Supplementary Note: Sequence changes in a nanobody against archaeal translation initiation factor 5A

The surface covered by the binder, a nanobody (VHH), was a strand-built face of translation initiation factor 5A from Candidatus Heimdallarchaeota, bordered by loops and by the charged C-terminal end of the chain. It offered hydrophobic, aromatic, polar and charged side chains close together. All structures and binding effects below were computed from models, not measured, and should be read as predictions.

Target sequence: MSESDTKPVKASHCKPGTHIVYEGDVYLVKGIEKSKAGKHGHAKARIAVENIETGNKKSLVFPGDDKLKSPIINKSTAQVLSLGSDTIQLMDNESYETYDTLIPNYDEIGGKLASGDNVDIWMFMGKRIIKRKRGSE
Starting nanobody sequence: QVQLQESGGGLVQAGGSLRLSCAASGSTFSNYQVGWYRQAPGKQRELVAVIRGSRTKYADSVKGRFTISRDNAKNTVYLQMDSLRPEDTAVYYCNALLLKRNISDYWGQGTQVTVSS

Residues were numbered sequentially along each chain. On the target, the strands contributed T77, Q79, V80, L81, S82, L83, M91, Y96, T98, G116 and N118, and the loops N93, E94, S95, S115, R134, G135, S136 and E137. On the binder, the changes fell in CDR1 (positions 28 and 33), CDR2 (50 to 57) and CDR3 (97 to 105). Each mutant was compared with the incumbent, the best design so far. The starting design was the first incumbent; its modelled placement was too uncertain for contacts to be assigned.

1. Mutant 1 carried R55V and K57E in CDR2 and I103V in CDR3. Its predicted binding was reduced, and the incumbent was retained. Neither design had a dependable placement, so no contacts could be compared. V55 removed a positive charge, E57 reversed one, and V103 only shortened a hydrophobic side chain. Loss of positive charge from CDR2 may have been unfavorable, although the three changes were not separated.

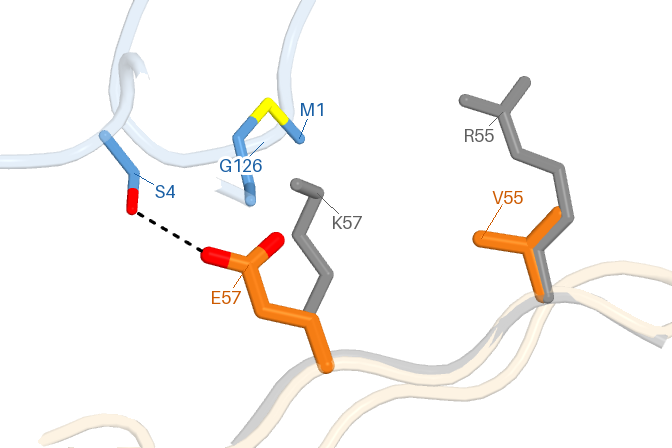
Close-up of K57E and R55V with the old binder laid onto the new pose, showing target residues M1, S4 and G126; the old side chain is gray, the new one orange and the target's residues blue. These views use one predicted model apiece and draw its polar contacts as dashes; the text follows the consensus of the predictions, so the two can differ.

2. Mutant 2 combined Q33K in CDR1 with I103L and D105E in CDR3. Predicted binding was weaker than the incumbent's, which stayed in place. K33 put a positive charge where a neutral amide had been, L103 kept a hydrophobic side chain of the same size, and E105 kept the negative charge on a longer side chain. With the placement still unsettled, the contacts did not explain the result.

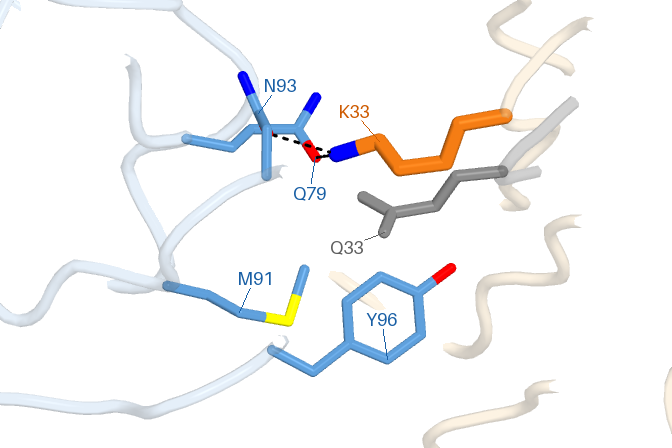
Close-up of Q33K, with target residues Q79, M91, N93 and Y96.

3. Mutant 3 introduced Q33I in CDR1 and V50N and R55Y in CDR2. The combination was predicted to be harmful, and the incumbent was kept. I33 exchanged a polar side chain for a hydrophobic one, N50 did the opposite, and Y55 replaced a positive charge with an aromatic ring. Again no contacts could be assigned. The loss of charge at position 55 may have contributed, but the model could not show it.

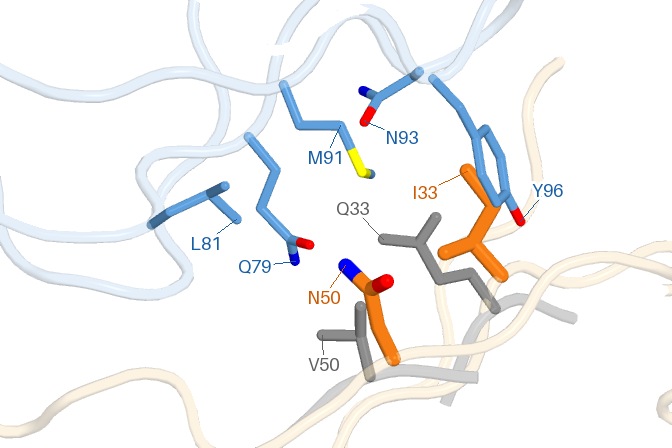
Close-up of Q33I and V50N, with target residues Q79, L81, M91, N93 and Y96.

4. Mutant 4 changed CDR3 alone, through L99N, R101Y and D105G. Predicted binding was essentially unchanged, and the mutant was not carried forward. N99 gave up a hydrophobic side chain, Y101 a positive charge and G105 a negative one. Gains and losses may have offset one another, but without a reliable placement that could not be tested.

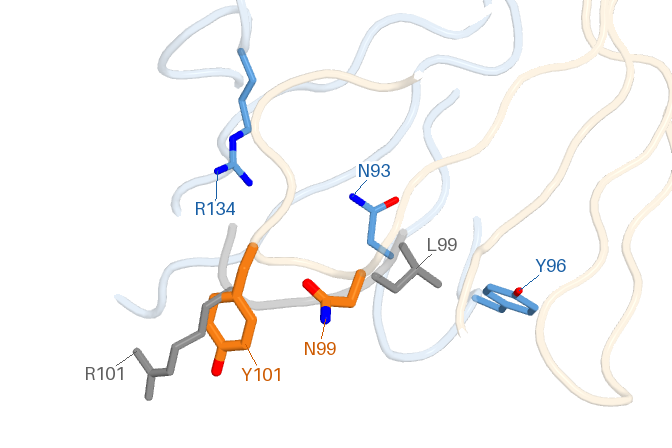
Close-up of L99N and R101Y, with target residues N93, Y96 and R134.

5. Mutant 5 also altered only CDR3, with L97S, L99Y and I103F. Predicted affinity fell, and the incumbent stood. S97 was smaller and more polar than leucine, while Y99 and F103 brought in larger aromatic rings. These shifts in size and polarity may have suited the loop poorly. No contacts were available to say which change mattered.

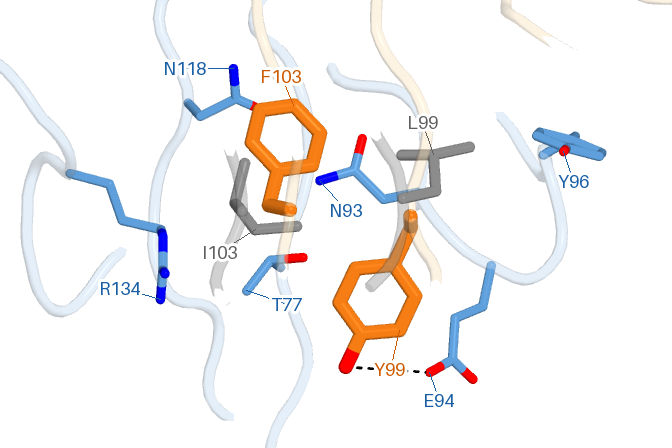
Close-up of L99Y and I103F, with target residues T77, N93, E94, Y96, N118 and R134.

6. Mutant 6 paired Q33L in CDR1 with R52Y in CDR2. The predicted effect was negative, and the incumbent again remained. L33 replaced a polar side chain with a hydrophobic one, and Y52 replaced a positive charge with an aromatic ring. The loss of the arginine's charge was a possible cause, but neither change was tested alone and no contacts could be assigned.

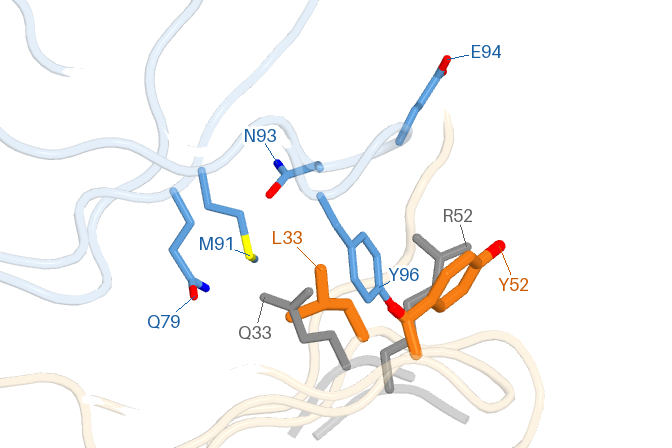
Close-up of Q33L and R52Y, with target residues Q79, M91, N93, E94 and Y96.

7. Mutant 7 brought together G53D in CDR2 and R101P and D105S in CDR3. Predicted binding was improved, and this mutant became the incumbent. It was also the first design with a placement clear enough to read. D53 and P101 made no lasting contact with the target, whereas S105 lightly touched the target's E137. Removing the negative charge of D105 near that glutamate may have helped, but the three changes could not be told apart.

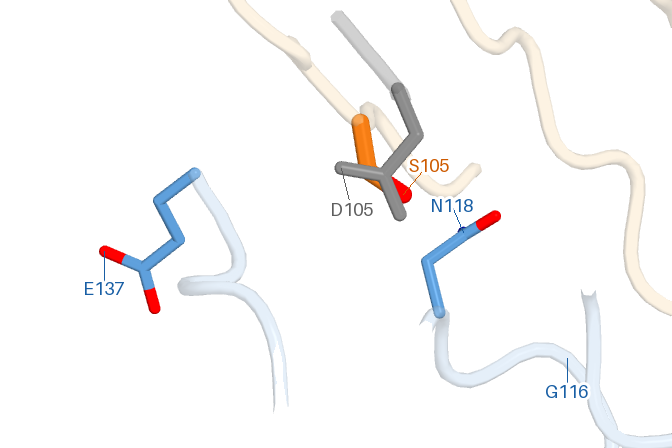
Close-up of D105S, with target residues G116, N118 and E137.

8. Mutant 8 carried I51Y in CDR2 and L97G and I103Y in CDR3. Its predicted binding was much weaker, so the incumbent was retained. In the incumbent, I51 lightly touched the target's Y96, L97 lay against N118, and I103 lay against T77 and R134. None of these contacts could be assigned in the mutant, whose placement was no longer dependable. G97 had no side chain with which to replace leucine's contact, which may have been part of the loss.

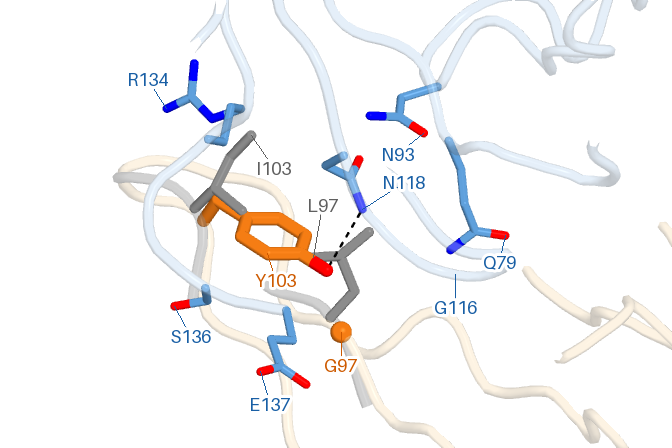
Close-up of I103Y and L97G, with target residues Q79, N93, G116, N118, R134, S136 and E137.

9. Mutant 9 contained R55S and K57G in CDR2 and K100N in CDR3. Predicted affinity fell sharply, and the incumbent was kept. The R55 side chain had hydrogen-bonded to the backbone of the target's S95 and rested against Y96, while K57 had lain against M91 and T98; K100 had no steady partner. The placement became unreliable in the mutant. S55 and G57 were probably too small to replace the contacts of the longer side chains.

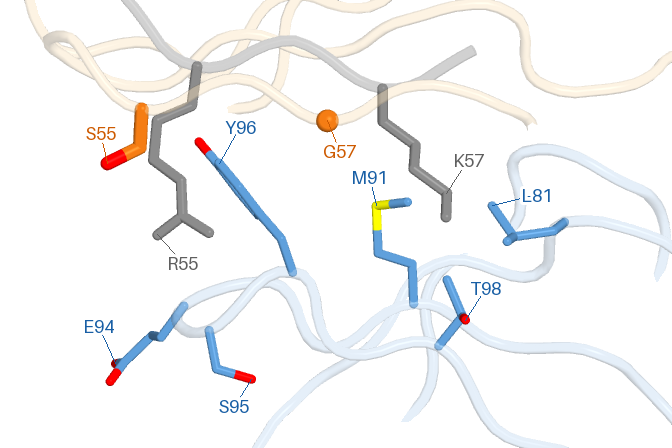
Close-up of R55S and K57G, with target residues L81, M91, E94, S95, Y96 and T98.

10. Mutant 10 carried T28S in CDR1, R55K in CDR2 and I103L in CDR3. Predicted binding was about the same, and the incumbent was not replaced. Position 28 made no steady contact with either residue. K55 did not reproduce the arginine's contacts with S95 and Y96. L103 stayed against the target's T77 and gained N118, but lost R134. Leucine's similar size and hydrophobicity may explain why position 103 tolerated the exchange.

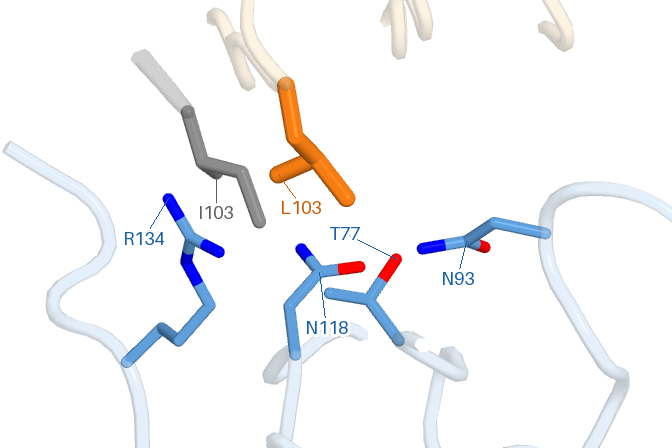
Close-up of I103L, with target residues T77, N93, N118 and R134.

11. Mutant 11 combined I51L and T56L in CDR2 with L97Y in CDR3. The set was predicted to be strongly harmful, leaving the incumbent in place. I51 and T56 had each made slight contact with the target's Y96, and L97 had lain against N118. No trustworthy contacts remained in the mutant. The larger, more polar tyrosine may have fitted poorly at position 97, but the leucines could equally have contributed.

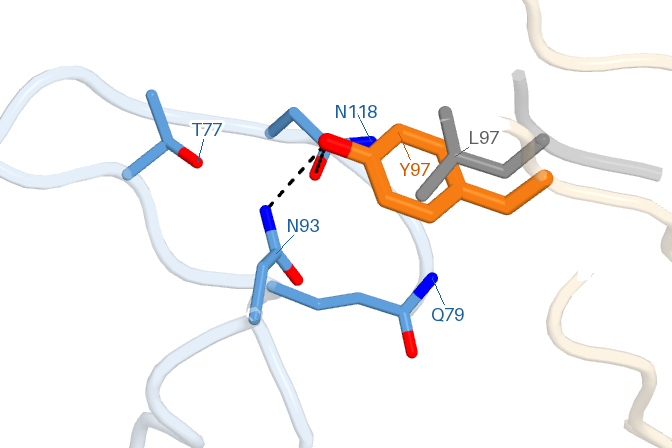
Close-up of L97Y, with target residues T77, Q79, N93 and N118.

12. Mutant 12 joined Q33L in CDR1, R55K in CDR2 and L97V in CDR3. Predicted binding was far stronger, and the mutant became the incumbent. Q33 had hydrogen-bonded to the target's Q79; L33 instead lay against N93 and Y96. The K55 side chain hydrogen-bonded to the backbone of E94 and S95, its own backbone bonded to Y96, and the residue still rested against Y96. V97 made only light contact with Q79 and N118. Elsewhere, Q44 gained contacts with S82 and L83, while R45 lost a salt bridge with D117. The hydrophobic contact of L33 with Y96 may have helped, but no single change could be credited.

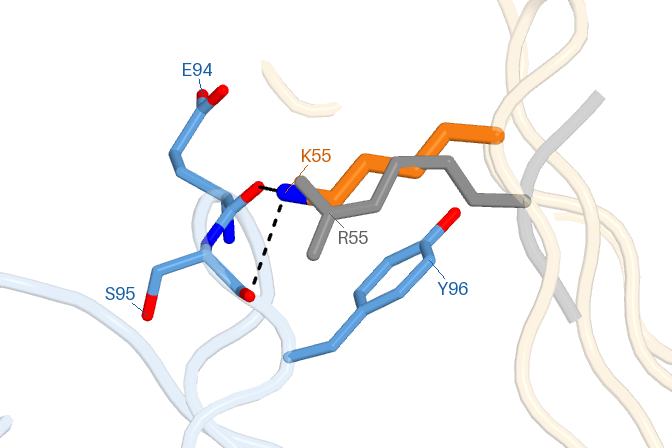
Close-up of R55K, with target residues E94, S95 and Y96.

13. Mutant 13 made V50D and K55Q in CDR2 and N102T in CDR3. Predicted binding was greatly reduced, and the incumbent was retained. The binder also settled in a different pose. V50 had lain against the target's M91 and Y96, whereas D50 hydrogen-bonded to T98. Q55 lost all the contacts of K55, and T102 lost a light touch on R134. A charged aspartate was probably a poor substitute for valine beside hydrophobic M91, though the changed pose blurred the comparison.

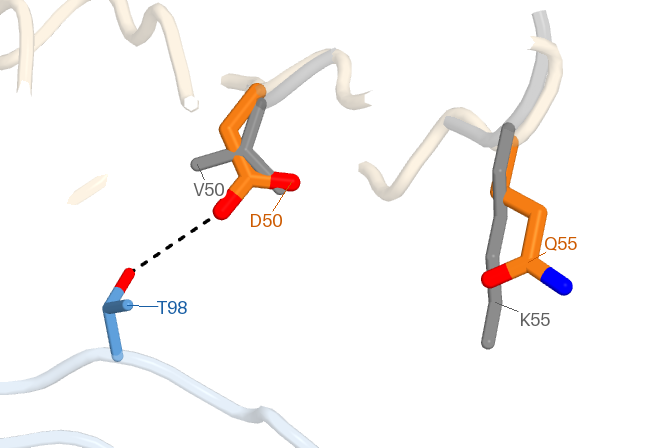
Close-up of K55Q and V50D with the old binder laid onto the new pose, showing target residue T98.

14. Mutant 14 placed larger aromatic residues at two sites, V50Y in CDR2 and I103W in CDR3. It was predicted to be markedly harmful, and the incumbent stayed. V50 had contacted the target's M91 and Y96, and I103 had contacted T77, N118 and R134. The mutant's placement was too uncertain to show what became of them. Excess bulk was a likely reason, shared between two changes that were not separated.

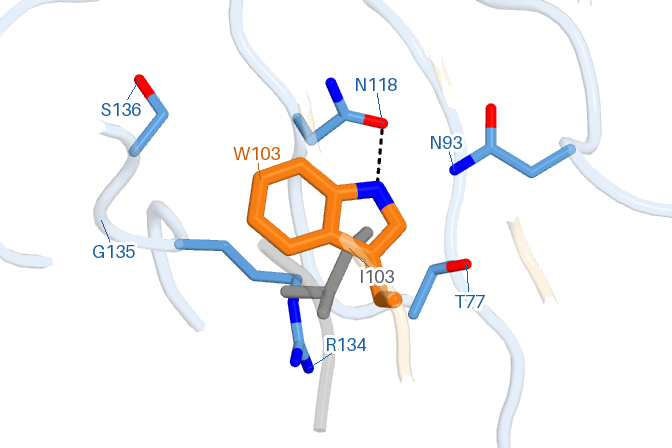
Close-up of I103W, with target residues T77, N93, N118, R134, G135 and S136.

15. Mutant 15 carried L33K in CDR1 and K100G and N102D in CDR3. Predicted affinity fell, and the incumbent was kept. K33 still lay against the target's N93 and Y96 and even gained hydrogen bonds to Q79 and N93. G100 lost a light touch on E94, while D102 kept its slight contact with R134. Elsewhere, the backbone bond from K55 to Y96 and the contact between S105 and S136 disappeared. Those losses may have outweighed the new bonds, but the contacts did not settle the matter.

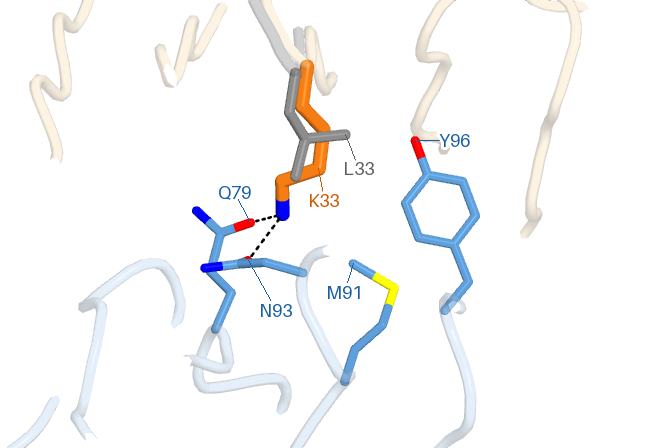
Close-up of L33K, with target residues Q79, M91, N93 and Y96.

16. Mutant 16 altered CDR3 through K100G and I103L. Predicted binding was improved, and the mutant became the incumbent. K100 had only touched the target's E94, whereas the backbone of G100 hydrogen-bonded to R134, as did the backbone of neighboring P101. L103 kept the isoleucine's contacts with T77, N118 and R134. With no side chain, glycine may have let the loop's backbone come closer to R134, although the two changes were made together.

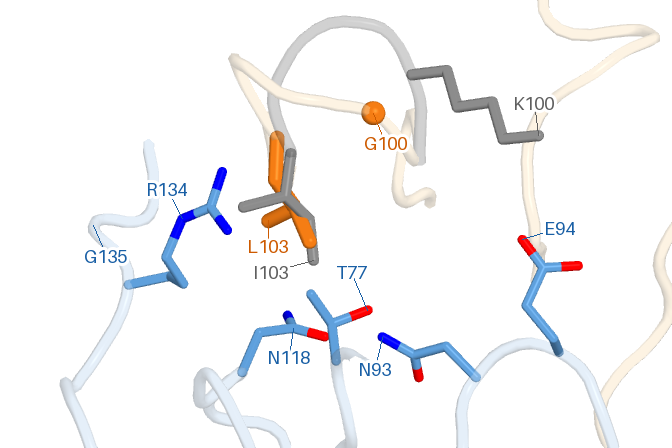
Close-up of I103L and K100G, with target residues T77, N93, E94, N118, R134 and G135.

17. Mutant 17 introduced V97L, G100S and S104T, all in CDR3. Predicted binding was much weaker, and the incumbent remained. L97 lay more firmly against the target's N118 than V97 had, and T104 gained contact with E137. S100, however, lost the backbone hydrogen bond to R134. That loss may have outweighed the added contacts, but the effects of the three changes were not isolated.

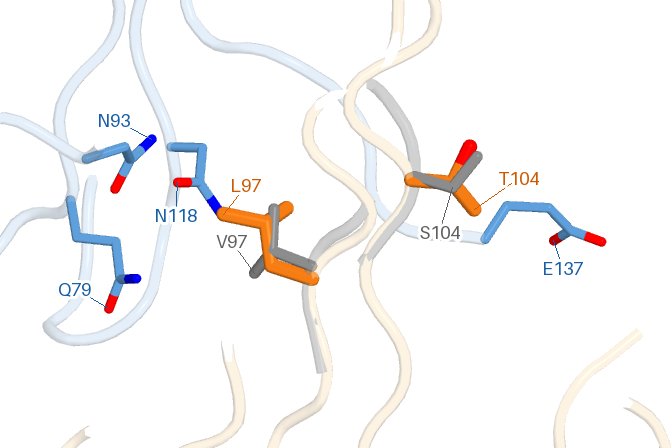
Close-up of V97L and S104T, with target residues Q79, N93, N118 and E137.

18. Mutant 18 combined I51F and R52W in CDR2 with L103P in CDR3. The predicted effect was strongly negative, and the incumbent was retained. R52 had formed a salt bridge with the target's E94 and a backbone hydrogen bond to Y96; I51 had touched Y96, and L103 had contacted T77, N118 and R134. The mutant had no dependable placement. Uncharged W52 could not have restored the salt bridge, a probable part of the loss.

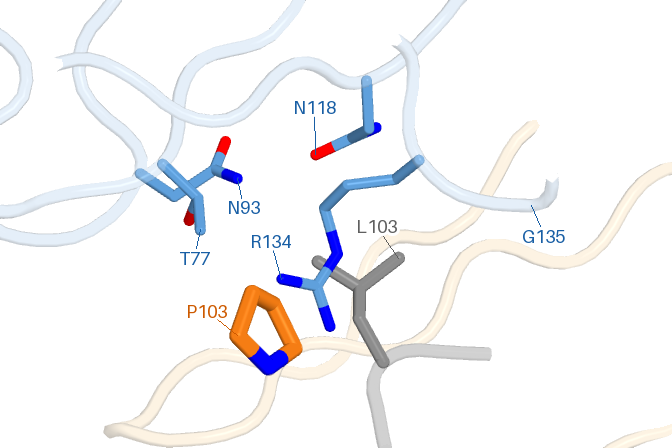
Close-up of L103P, with target residues T77, N93, N118, R134 and G135.

Mutant 16 was the overall best, with predicted binding far stronger than that of the starting design. It differed from the start by Q33L, G53D, R55K, L97V, K100G, R101P, I103L and D105S.

Final nanobody sequence: QVQLQESGGGLVQAGGSLRLSCAASGSTFSNYLVGWYRQAPGKQRELVAVIRDSKTKYADSVKGRFTISRDNAKNTVYLQMDSLRPEDTAVYYCNAVLLGPNLSSYWGQGTQVTVSS

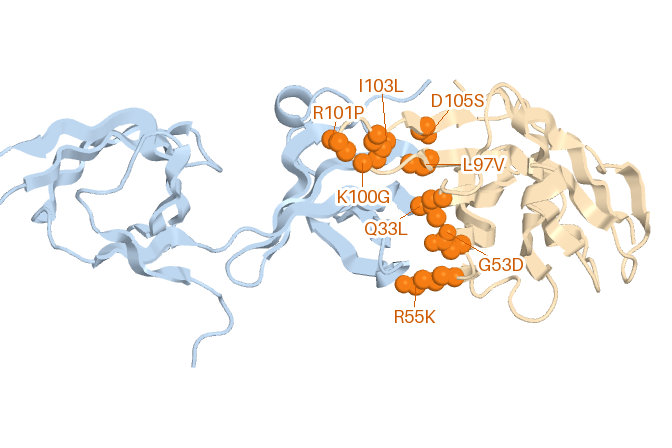
The whole final complex, with the target pale blue, the binder pale orange and the side chains that differ from the start shown as orange spheres.

What the predictions favored on this target was a hydrophobic center held in place by polar contacts at its edges. Around the target's M91, N93 and Y96, they favored modest hydrophobic side chains: L33, V50 and the framework's L47. Leucine at 33 appeared in both a weaker and a far stronger mutant, so its value depended on its companions. Every replacement of V50, whether polar, charged or aromatic, came in a weaker set.

In CDR2, long, positively charged side chains suited the target's E94 and the exposed backbone beside it. R52 formed the salt bridge, K55 reached the backbone of E94 and S95, and K57 lay against M91 and Y96. Uncharged replacements at these positions always accompanied weaker predicted binding, as did the negatively charged K57E.

In CDR3, position 103 needed a medium-sized hydrophobic residue against T77, N118 and R134. Leucine had mixed results across its sets, while valine, proline and the aromatic residues appeared only in weaker ones. G100 and P101 met R134 through their backbones, although K100G also occurred in one weaker mutant. S105 suited the end of the site near S136 and E137, where a negative charge seemed less welcome. The framework added contacts through Y37, Q44, R45, Y106 and W107.

The predictions advised against bulky aromatic residues at 50, 51, 52 and 103, loss of positive charge at 52, 55 and 57, and a negative charge at 50. Because every mutant combined changes, these remained tendencies rather than proven single-residue effects.